# Editing an antibody Fv against a bacterial helix-turn-helix protein

The target is a bacterial helix-turn-helix conjugative transposon-like domain-containing protein.

Target (residues unprefixed): MDKDQKHIPFAVIVAATNGDETAIQEILDFYDGYISKLSLRKLYDEYGNVYMVVDSELKGRIQAAVMDMIANFEIVVI

Starting Fv (heavy chain H: and light chain L:, each numbered sequentially): VH: EVQLQQSGPVLVKPGASVKMSCKASGYTSTLALFNWVKQSRGKSLEWLGLIIFQLESTTYNQKFRGKATLTVDKSSSTAYMELNSLTSEDSAVYYCAREDILLGYMSYWGQGTLVTVSA VL: DIVMTQSHKFMSTSVGDRVSITCKASQDIGSQLAWFQQKPGQSPKLLIYSADDRFTGVPDRFTGSGSGTDFTFTISSVQAEDLAVYYCQQNYGQVETFGAGTKLELK

Here is the predicted structure of the unmutated complex.
């Protein structure tokens, strides 16, 4: 995630709610650092060494939940 | 609109376990992240960990691994924390706090559960 | 763990004064910092997130600034109800950490 980018542009949100795949990917990229942090787990190799790795299945489930929440936004045009 | 109601204060002996609850109301189909935060008397806040309610996925502060266990009951919209092998150092107020995953910060807090461990 | 340092445990002020509370992170955390207010007998309340964004319903007199390692929380004109302990918190690391708090007191 770009440390200087703090908000998703409104136009990107609107496009994503309409199924625009590029906009959807931009939103997932925006959240990638945070979702990855939530998806870390410890793995142990056969020698007992510990690694912090991203659980890709958990990450995918969190990404899907984020997209589901965005798909349920009600966009109001004033 | 999100409200978190925590279970009442407890007085326990050293060595015992306690399980406290955090019941959520007033929200719908969002991914709910329940954080737990300890505050000892006159001290700062310590983050113990979180549980992703829908996924039951936990992340623990290493300091509290083995001490705290986070669980959920989806049918009652309730998150739980169990503390084991209690000592006087575990006496504190324990908060649950919900974060909105789109925000990423603890925006809704329960009222706290006072745990007192006395010999 | 990322250590969050608030250099002053106490700050004395008067109603109407401008006050600034500082927080320093032990490593670069970008803008992933929040400020919480805690009044006696109450749970913490989120005031500022992402270093400088006000949470819903938070008055304009509360502002945040900074990025990287040095962060500032400012009350532009202190009111009596602003007397509380203020905590900074980072969510950049997997383990979230708080500063020790700064208690704002009236002279």
């Amino acid at each position: 995630m770009d440390k200087d980018q703090k908000h998703i542009p409104f136009a990107v949100i609107v496009a994503a709610t309409n199924g625009d795949e590029t906009a959807i990917q931009e939103i997932l990229d925006f959240y990638d650092g945070y979702i990855s942090k939530l998806s870390l787990r410890k793995l142990y190799d056969e020698y007992g060494n510990v690694y912090m790795v991203v659980d890709s299945e958990l990450k995918g489930r969190i990404q899907a939940a984020v997209m589901d929440m965005i798909a349920n936004f009600e966009i109001v045009v004033i | 609109e999100v409200q978190l109601q925590q279970s009442g204060p407890v007085l326990v002996k050293p060595g015992a376990s306690v399980k406290m609850s955090c019941k959520a109301s007033g929200y719908t189909s969002t991914l709910a992240l329940f954080n737990w935060v300890k505050q000892s008397r006159g001290k700062s806040l310590e983050w113990l960990g979180l549980i992703i309610f829908q996924l039951e996925s936990t992340t623990y502060n290493q300091k509290f691994r083995g001490k705290a266990t986070l669980t959920v009951d989806k049918s009652s919209s309730t998150a739980y924390m169990e503390l084991n092998s209690l000592t006087s150092e575990d006496s504190a107020v324990y908060y649950c706090a919900r974060e909105d995953i789109l925000l990423g910060y603890m925006s809704y807090w329960g009222q706290g559960t006072l745990v007192t461990v006395s010999a | 763990d990322i250590v969050m340092t608030q250099s002053h445990k106490f700050m004395s002020t008067s109603v109407g004064d401008r006050v600034s509370i500082t927080c320093k992170a032990s490593q670069d955390i970008g803008s992933q910092l929040a400020w919480f207010q805690q009044k006696p007998g109450q749970s913490p309340k989120l005031l500022i997130y992402s270093a400088d964004d006000r949470f819903t319903g938070v008055p304009d007199r509360f502002t945040g600034s900074g990025s990287g390692t040095d962060f500032t929380f400012t009350i532009s004109s202190v009111q009596a109800e602003d007397l509380a302990v203020y905590y900074c918190q980072q969510n950049y690391g997997q383990v979230e950490t708080f500063g020790a708090g700064t208690k704002l007191e009236l002279k």

Every structure and binding effect described here is computed, and none is measured.

## H:Leu55Ile and H:Ser57Glu

Problem: H:Leu55 packs against the target's Arg61, and H:Ser57 against its Leu58. True or false: this variant is predicted to bind less tightly than the starting design.

Solution: False; predicted binding is tighter, and the variant becomes the incumbent, the base for further edits. H:Ile55 keeps the packing and adds a backbone hydrogen bond to Arg61. H:Glu57 forms salt bridges with Arg41 and Arg61. An acid between two arginines probably helps, though neither edit is tested alone.

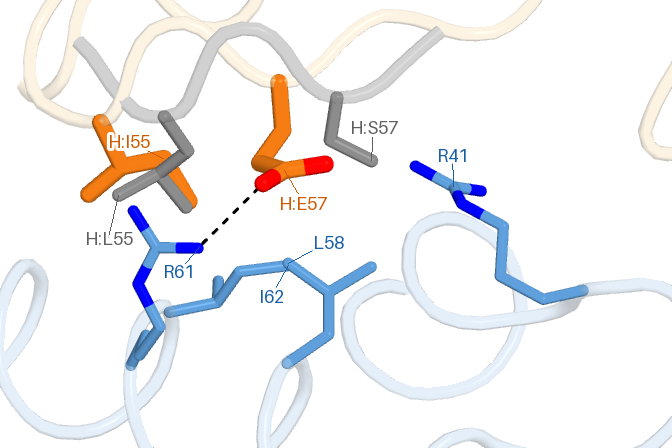
H:Leu55Ile and H:Ser57Glu, with old side chains gray, new ones orange, and target residues Arg41, Leu58, Arg61 and Ile62 blue. These views use one predicted model apiece and draw its polar contacts as dashes; the discussion ignores those that don't recur across predictions.

## H:Glu57Gln and L:Asn91Tyr

Problem: H:Glu57 pairs with both arginines, and L:Asn91 has a backbone hydrogen bond to Lys37. What do these edits do to predicted binding?

Solution: They weaken it. L:Tyr91 preserves the backbone bond, but H:Gln57 retains only its packing against Leu58. Glutamine is close to glutamate in size, so the missing charge is a likely cause.

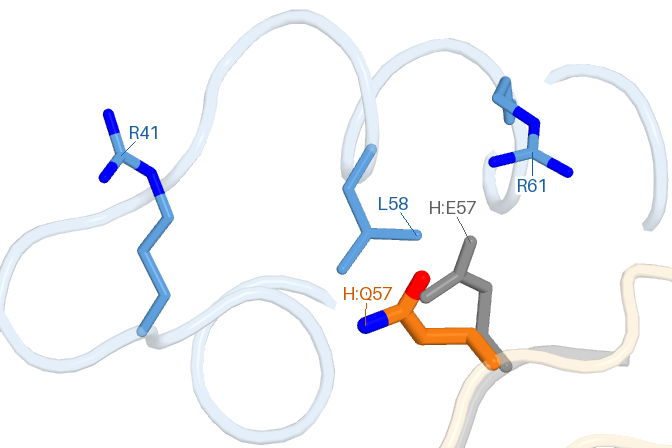
H:Glu57Gln with Arg41, Leu58 and Arg61.

## H:Thr58Ser

Problem: H:Thr58 makes a backbone hydrogen bond to Arg41. Does the edit weaken or strengthen the modelled association?

Solution: It does neither, and the incumbent stays. Serine makes the same bond, which apparently has no need of threonine's methyl group.

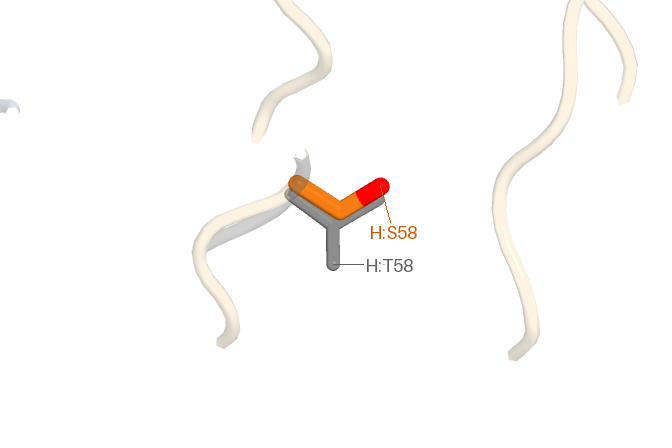
H:Thr58Ser, with no target residue near enough to draw.

## H:Gly104Met

Problem: H:Gly104, in CDR-H3, only grazes Tyr34. True or false: this variant is predicted to bind less tightly than the incumbent.

Solution: False; predicted binding is tighter, and the edit is carried forward. Methionine lies against Phe30, Tyr31 and Tyr34. Nearby, H:Leu102 gives up Tyr31 and meets Phe73. Covering aromatic rings with a flexible, nonpolar side chain probably explains the gain.

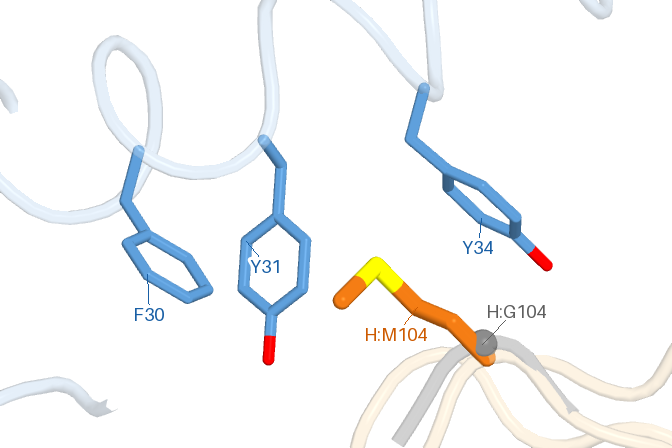
H:Gly104Met with Phe30, Tyr31 and Tyr34.

## H:Ser29Arg and L:Tyr92Met

Problem: H:Ser29 brushes Met69, and L:Tyr92 brushes Lys37. What happens to computed binding?

Solution: It holds steady, and neither edit is kept. H:Arg29 scarcely reaches Asn72, and L:Met92 stays at the fringe of Lys37. A salt bridge appears between L:Glu96 and Lys37, perhaps offset by H:Glu99 losing its packing against Tyr34.

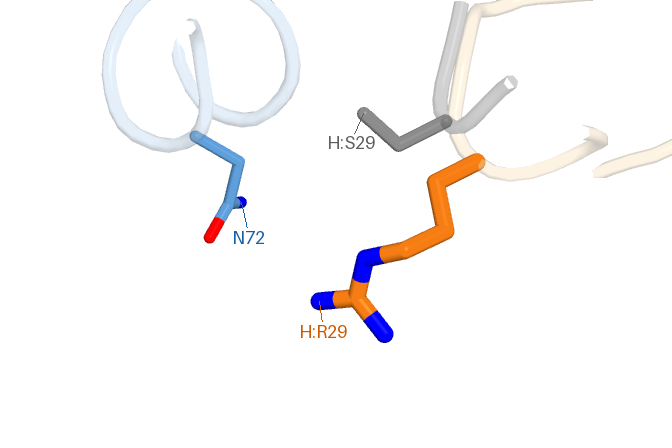
H:Ser29Arg with Asn72.

## H:Met104Tyr and L:Asp53Gln

Problem: H:Met104 covers Phe30, Tyr31 and Tyr34, while L:Asp53 has a salt bridge to Lys6 and a hydrogen bond to His7. Does this variant weaken or strengthen the predicted association?

Solution: It weakens it. H:Tyr104 misses Phe30, and L:Gln53 holds His7 but loses the salt bridge. A rigid ring may fit this patch less well than methionine, or the lost charge may be responsible.

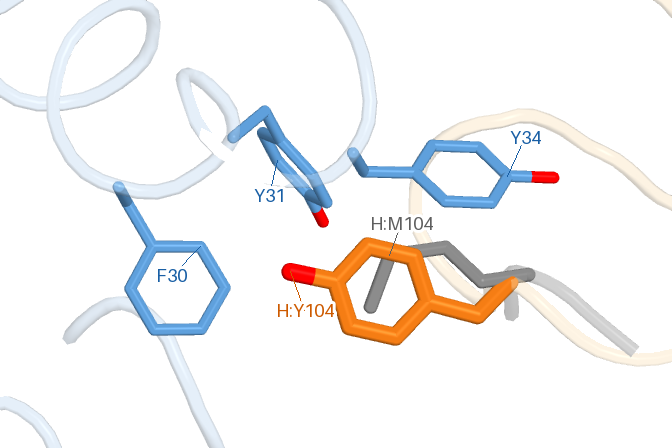
H:Met104Tyr with Phe30, Tyr31 and Tyr34.

## H:Glu57Trp and H:Thr59Tyr

Problem: H:Glu57 bridges Arg41 and Arg61, and H:Thr59 hydrogen-bonds to Arg41. True or false: this variant is expected to bind less tightly than the incumbent.

Solution: True, predicted binding is far weaker. H:Trp57 rests only on Leu58, and H:Tyr59 hardly reaches Leu40. The bonds from H:Thr58 to Arg41 and H:Gln62 to Lys42 also vanish. Aromatic bulk seems a poor substitute for this polar network.

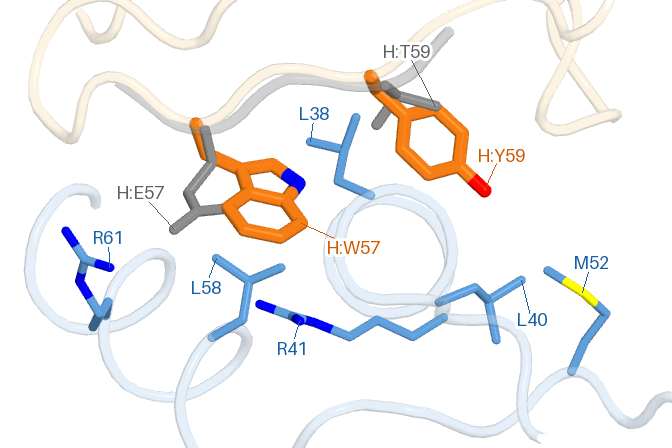
H:Glu57Trp and H:Thr59Tyr with Leu38, Leu40, Arg41, Met52, Leu58 and Arg61.

## L:Tyr92Ser

Problem: L:Tyr92, in CDR-L3, makes glancing contact with Lys37. What does the edit do to modelled binding?

Solution: Nothing notable, so tyrosine stays. Serine touches Lys37 just as lightly. Together with the earlier methionine, this suggests that the side chain here contributes little.

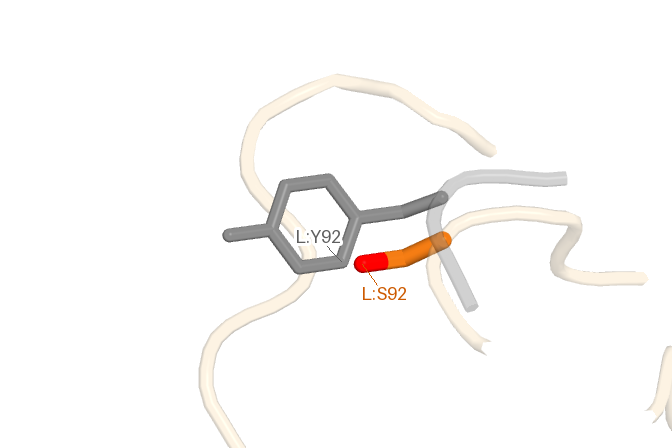
L:Tyr92Ser, with no target residue near enough to draw.

## H:Glu57Ser and H:Met104Pro

Problem: H:Glu57 holds the arginine pair, and H:Met104 the aromatic patch. Do these edits weaken or strengthen the computed association?

Solution: They weaken it. H:Ser57 hydrogen-bonds to Arg41 but cannot form salt bridges, and H:Pro104 reaches only Tyr34. Both losses plausibly matter, despite some new packing elsewhere.

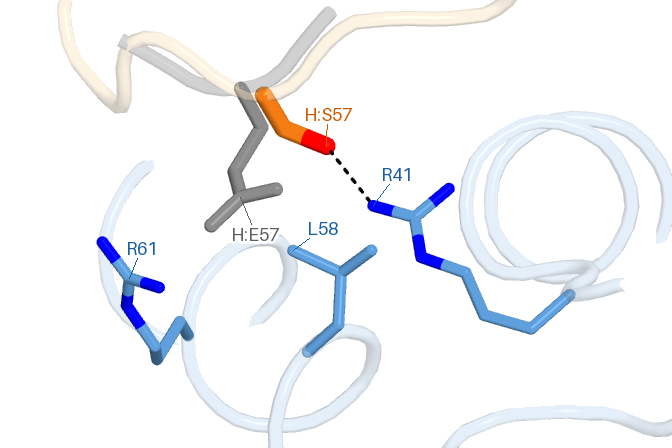
H:Glu57Ser with Arg41, Leu58 and Arg61.

## H:Leu33Ile and H:Leu50Asp

Problem: Both binder leucines sit against Leu38. True or false: this variant is predicted to bind less tightly than the incumbent.

Solution: True, predicted binding falls. H:Ile33 keeps Leu38 and adds Tyr34, while H:Asp50 all but loses Leu38. Placing a charge beside a nonpolar side chain is the likelier culprit, since aspartate is costly to strip of water.

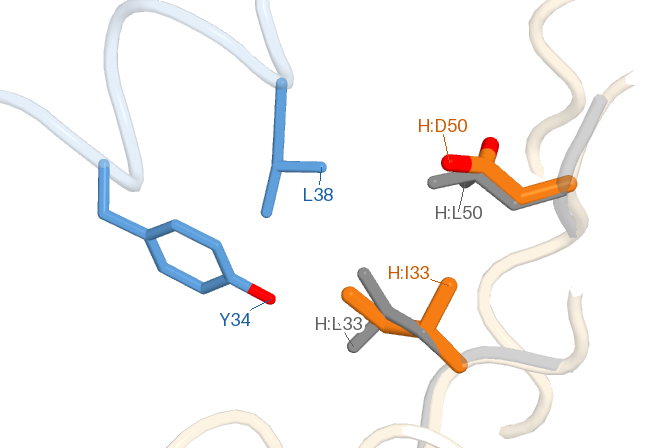
H:Leu33Ile and H:Leu50Asp with Tyr34 and Leu38.

## H:Leu31Ile and H:Thr59Tyr

Problem: H:Leu31 skims Ile62, Ala65, Val66 and Met69, and H:Thr59 hydrogen-bonds to Arg41. What do these edits do to predicted binding?

Solution: They weaken it. H:Ile31 settles against Ala65 and Val66, while H:Tyr59 packs against Leu38 and bonds to its backbone. However, positions H:58 and H:59 lose their bonds to Arg41, as in the earlier H:Tyr59 variant, which may outweigh those gains.

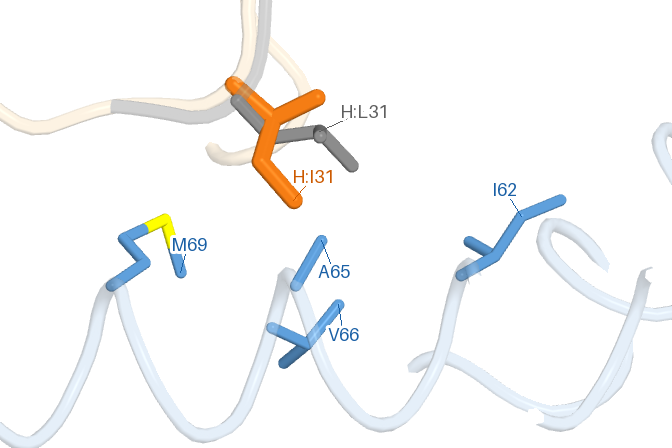
H:Leu31Ile with Ile62, Ala65, Val66 and Met69.

## H:Ser29Lys and L:Gly93Ser

Problem: H:Ser29 lightly touches Met69, as L:Gly93 does Lys37. Does this variant weaken or strengthen the modelled association?

Solution: It strengthens it, and both edits join the incumbent. The new residues touch the same partners just as lightly, and H:Glu57 loses its packing against Arg61 while keeping the salt bridge. The contacts do not explain the gain.

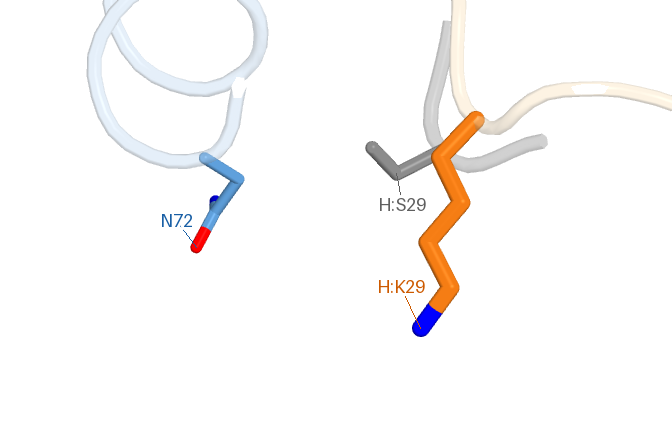
H:Ser29Lys with Asn72.

## H:Glu57Phe and H:Asp100Ile

Problem: H:Glu57 pairs with Arg41 and Arg61 and leans on Leu58, while H:Asp100 grazes Tyr34. True or false: this variant is expected to bind less tightly than the incumbent.

Solution: True, and the predicted loss is large. H:Phe57 keeps only Leu58, and H:Thr58 and H:Thr59 release Arg41. H:Ile100 merely brushes Ile78. The broken arginine network is the probable cause, although removing H:Asp100 may contribute.

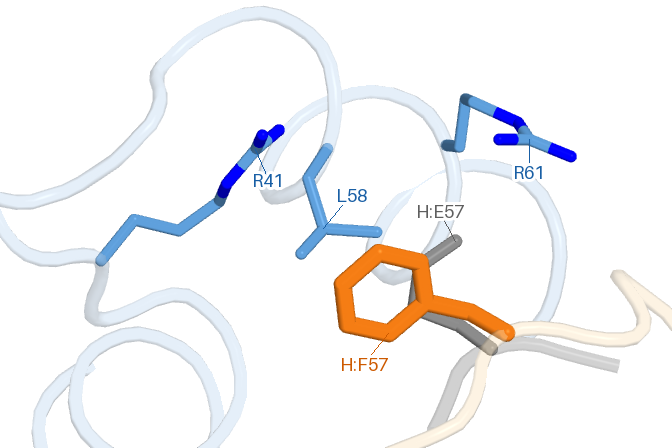
H:Glu57Phe with Arg41, Leu58 and Arg61.

## H:Leu50Trp and H:Thr58Pro

Problem: In the incumbent, H:Leu50 only just reaches Leu38, and H:Thr58 has its backbone bond to Arg41. What happens to computed binding?

Solution: It strengthens, and both edits are kept. H:Trp50 packs against Leu38, H:Ile52 joins it there, and H:Pro58 preserves the backbone bond. Tryptophan may fill a gap and proline may stiffen CDR-H2, but their effects cannot be separated.

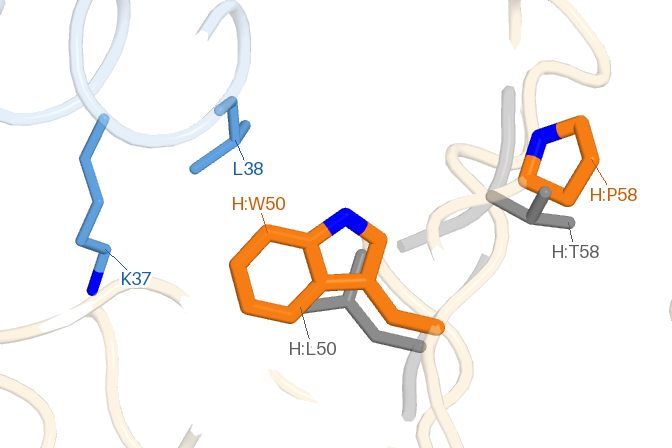
H:Leu50Trp and H:Thr58Pro with Lys37 and Leu38.

## H:Ile52Pro and L:Asn91Asp

Problem: H:Ile52 rests against Leu38 and Ile62, and L:Asn91 has a backbone bond to Lys37. Does this variant weaken or strengthen the predicted association?

Solution: It weakens it greatly. L:Asp91 keeps the bond and adds a salt bridge to Lys37, but H:Pro52 has no lasting contact with the target. Lost nonpolar packing, perhaps with a distorted loop, probably outweighs the new charge pair.

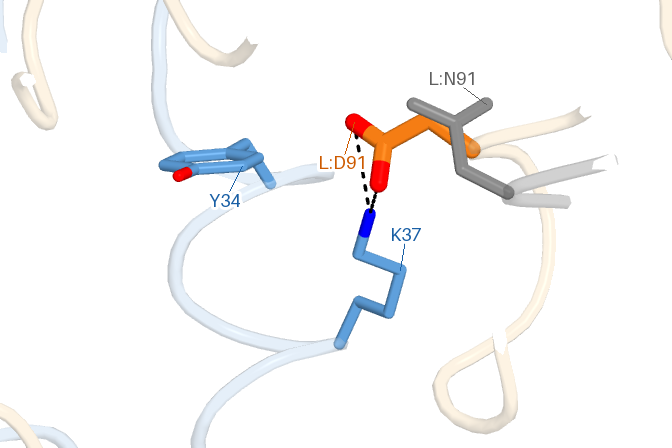
L:Asn91Asp with Tyr34 and Lys37.

## H:Lys29Met and H:Trp50Val

Problem: H:Lys29 now lies against Asn72, and H:Trp50 against Leu38. True or false: this variant is predicted to bind less tightly than the incumbent.

Solution: True, predicted binding is weaker. H:Met29 only skims Met69, H:Val50 makes no consistent target contact, and H:Ile52 loses Leu38. Valine seems too short to reach, though the lost Asn72 contact may also count.

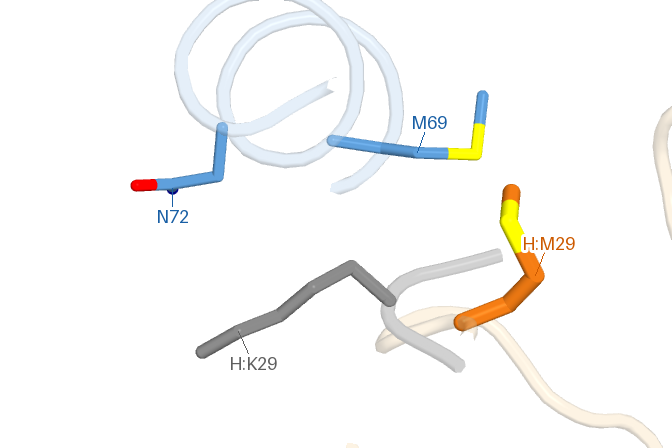
H:Lys29Met with Met69 and Asn72.

## H:Ile55Ser and L:Gly30Asp

Problem: H:Ile55 holds Arg61 through packing and a backbone bond, while L:Gly30 has no regular target partner. What do these edits do to modelled binding?

Solution: They weaken it sharply. H:Ser55 only grazes Leu58 and Arg61, L:Asp30 hardly meets Lys3, and H:Leu31 comes off Ala65. Arg61 probably benefits from a nonpolar neighbour along its side chain, but a penalty from the new aspartate cannot be excluded.

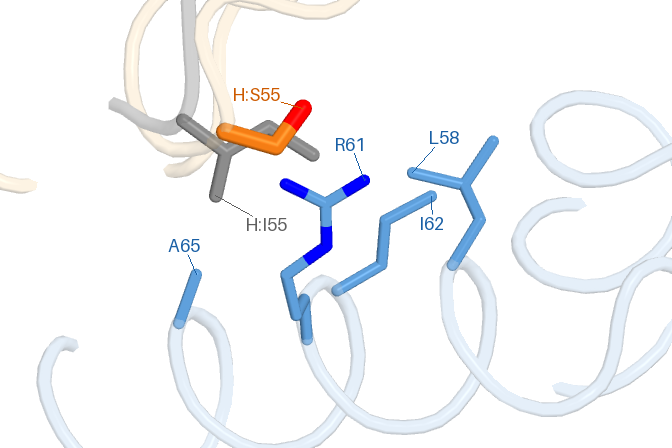
H:Ile55Ser with Leu58, Arg61, Ile62 and Ala65.

## The resulting design and what the target wants

The best design carries H:Ser29Lys, H:Leu50Trp, H:Leu55Ile, H:Ser57Glu, H:Thr58Pro, H:Gly104Met and L:Gly93Ser. It is predicted to bind far more tightly than the start, with a confidently modelled interface.

Final Fv: VH: EVQLQQSGPVLVKPGASVKMSCKASGYTKTLALFNWVKQSRGKSLEWLGWIIFQIEEPTYNQKFRGKATLTVDKSSSTAYMELNSLTSEDSAVYYCAREDILLMYMSYWGQGTLVTVSA VL: DIVMTQSHKFMSTSVGDRVSITCKASQDIGSQLAWFQQKPGQSPKLLIYSADDRFTGVPDRFTGSGSGTDFTFTISSVQAEDLAVYYCQQNYSQVETFGAGTKLELK

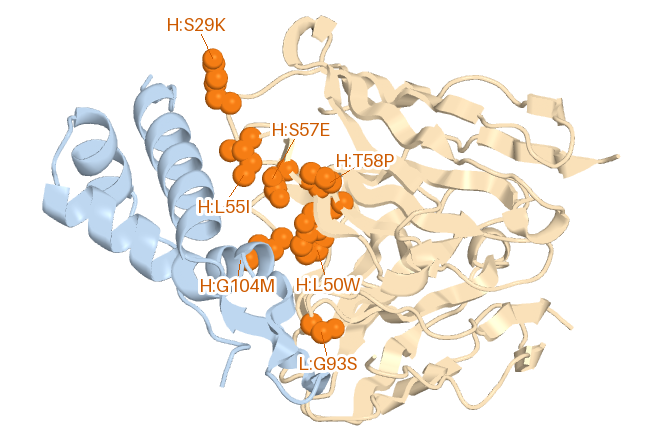
The whole final complex, with the target pale blue, the binder pale orange and side chains that differ from the start as orange spheres.

The predictions favor an interface carried mainly by the heavy chain. Its polar centre is glutamate at H:57, bridging Arg41 and Arg61. Isoleucine at H:55 supports Arg61, while the H:58 backbone and threonine at H:59 bond to Arg41.

They also favor nonpolar cover for the target's helices: tryptophan at H:50 and isoleucine at H:52 around Leu38, and methionine at H:104 alongside H:Ile101 on Tyr31 and Tyr34. Of the retained edits, only H:Gly104Met shows its predicted benefit in isolation. Positions H:58 and L:92 appear tolerant of substitution.

With the caution that the evidence comes from paired edits, the predictions argue against uncharged residues at H:57, especially aromatic ones, and against tyrosine at H:59. They likewise disfavor changes that reduce nonpolar cover: aspartate or valine at H:50, proline at H:52, serine at H:55, and tyrosine or proline in place of H:Met104.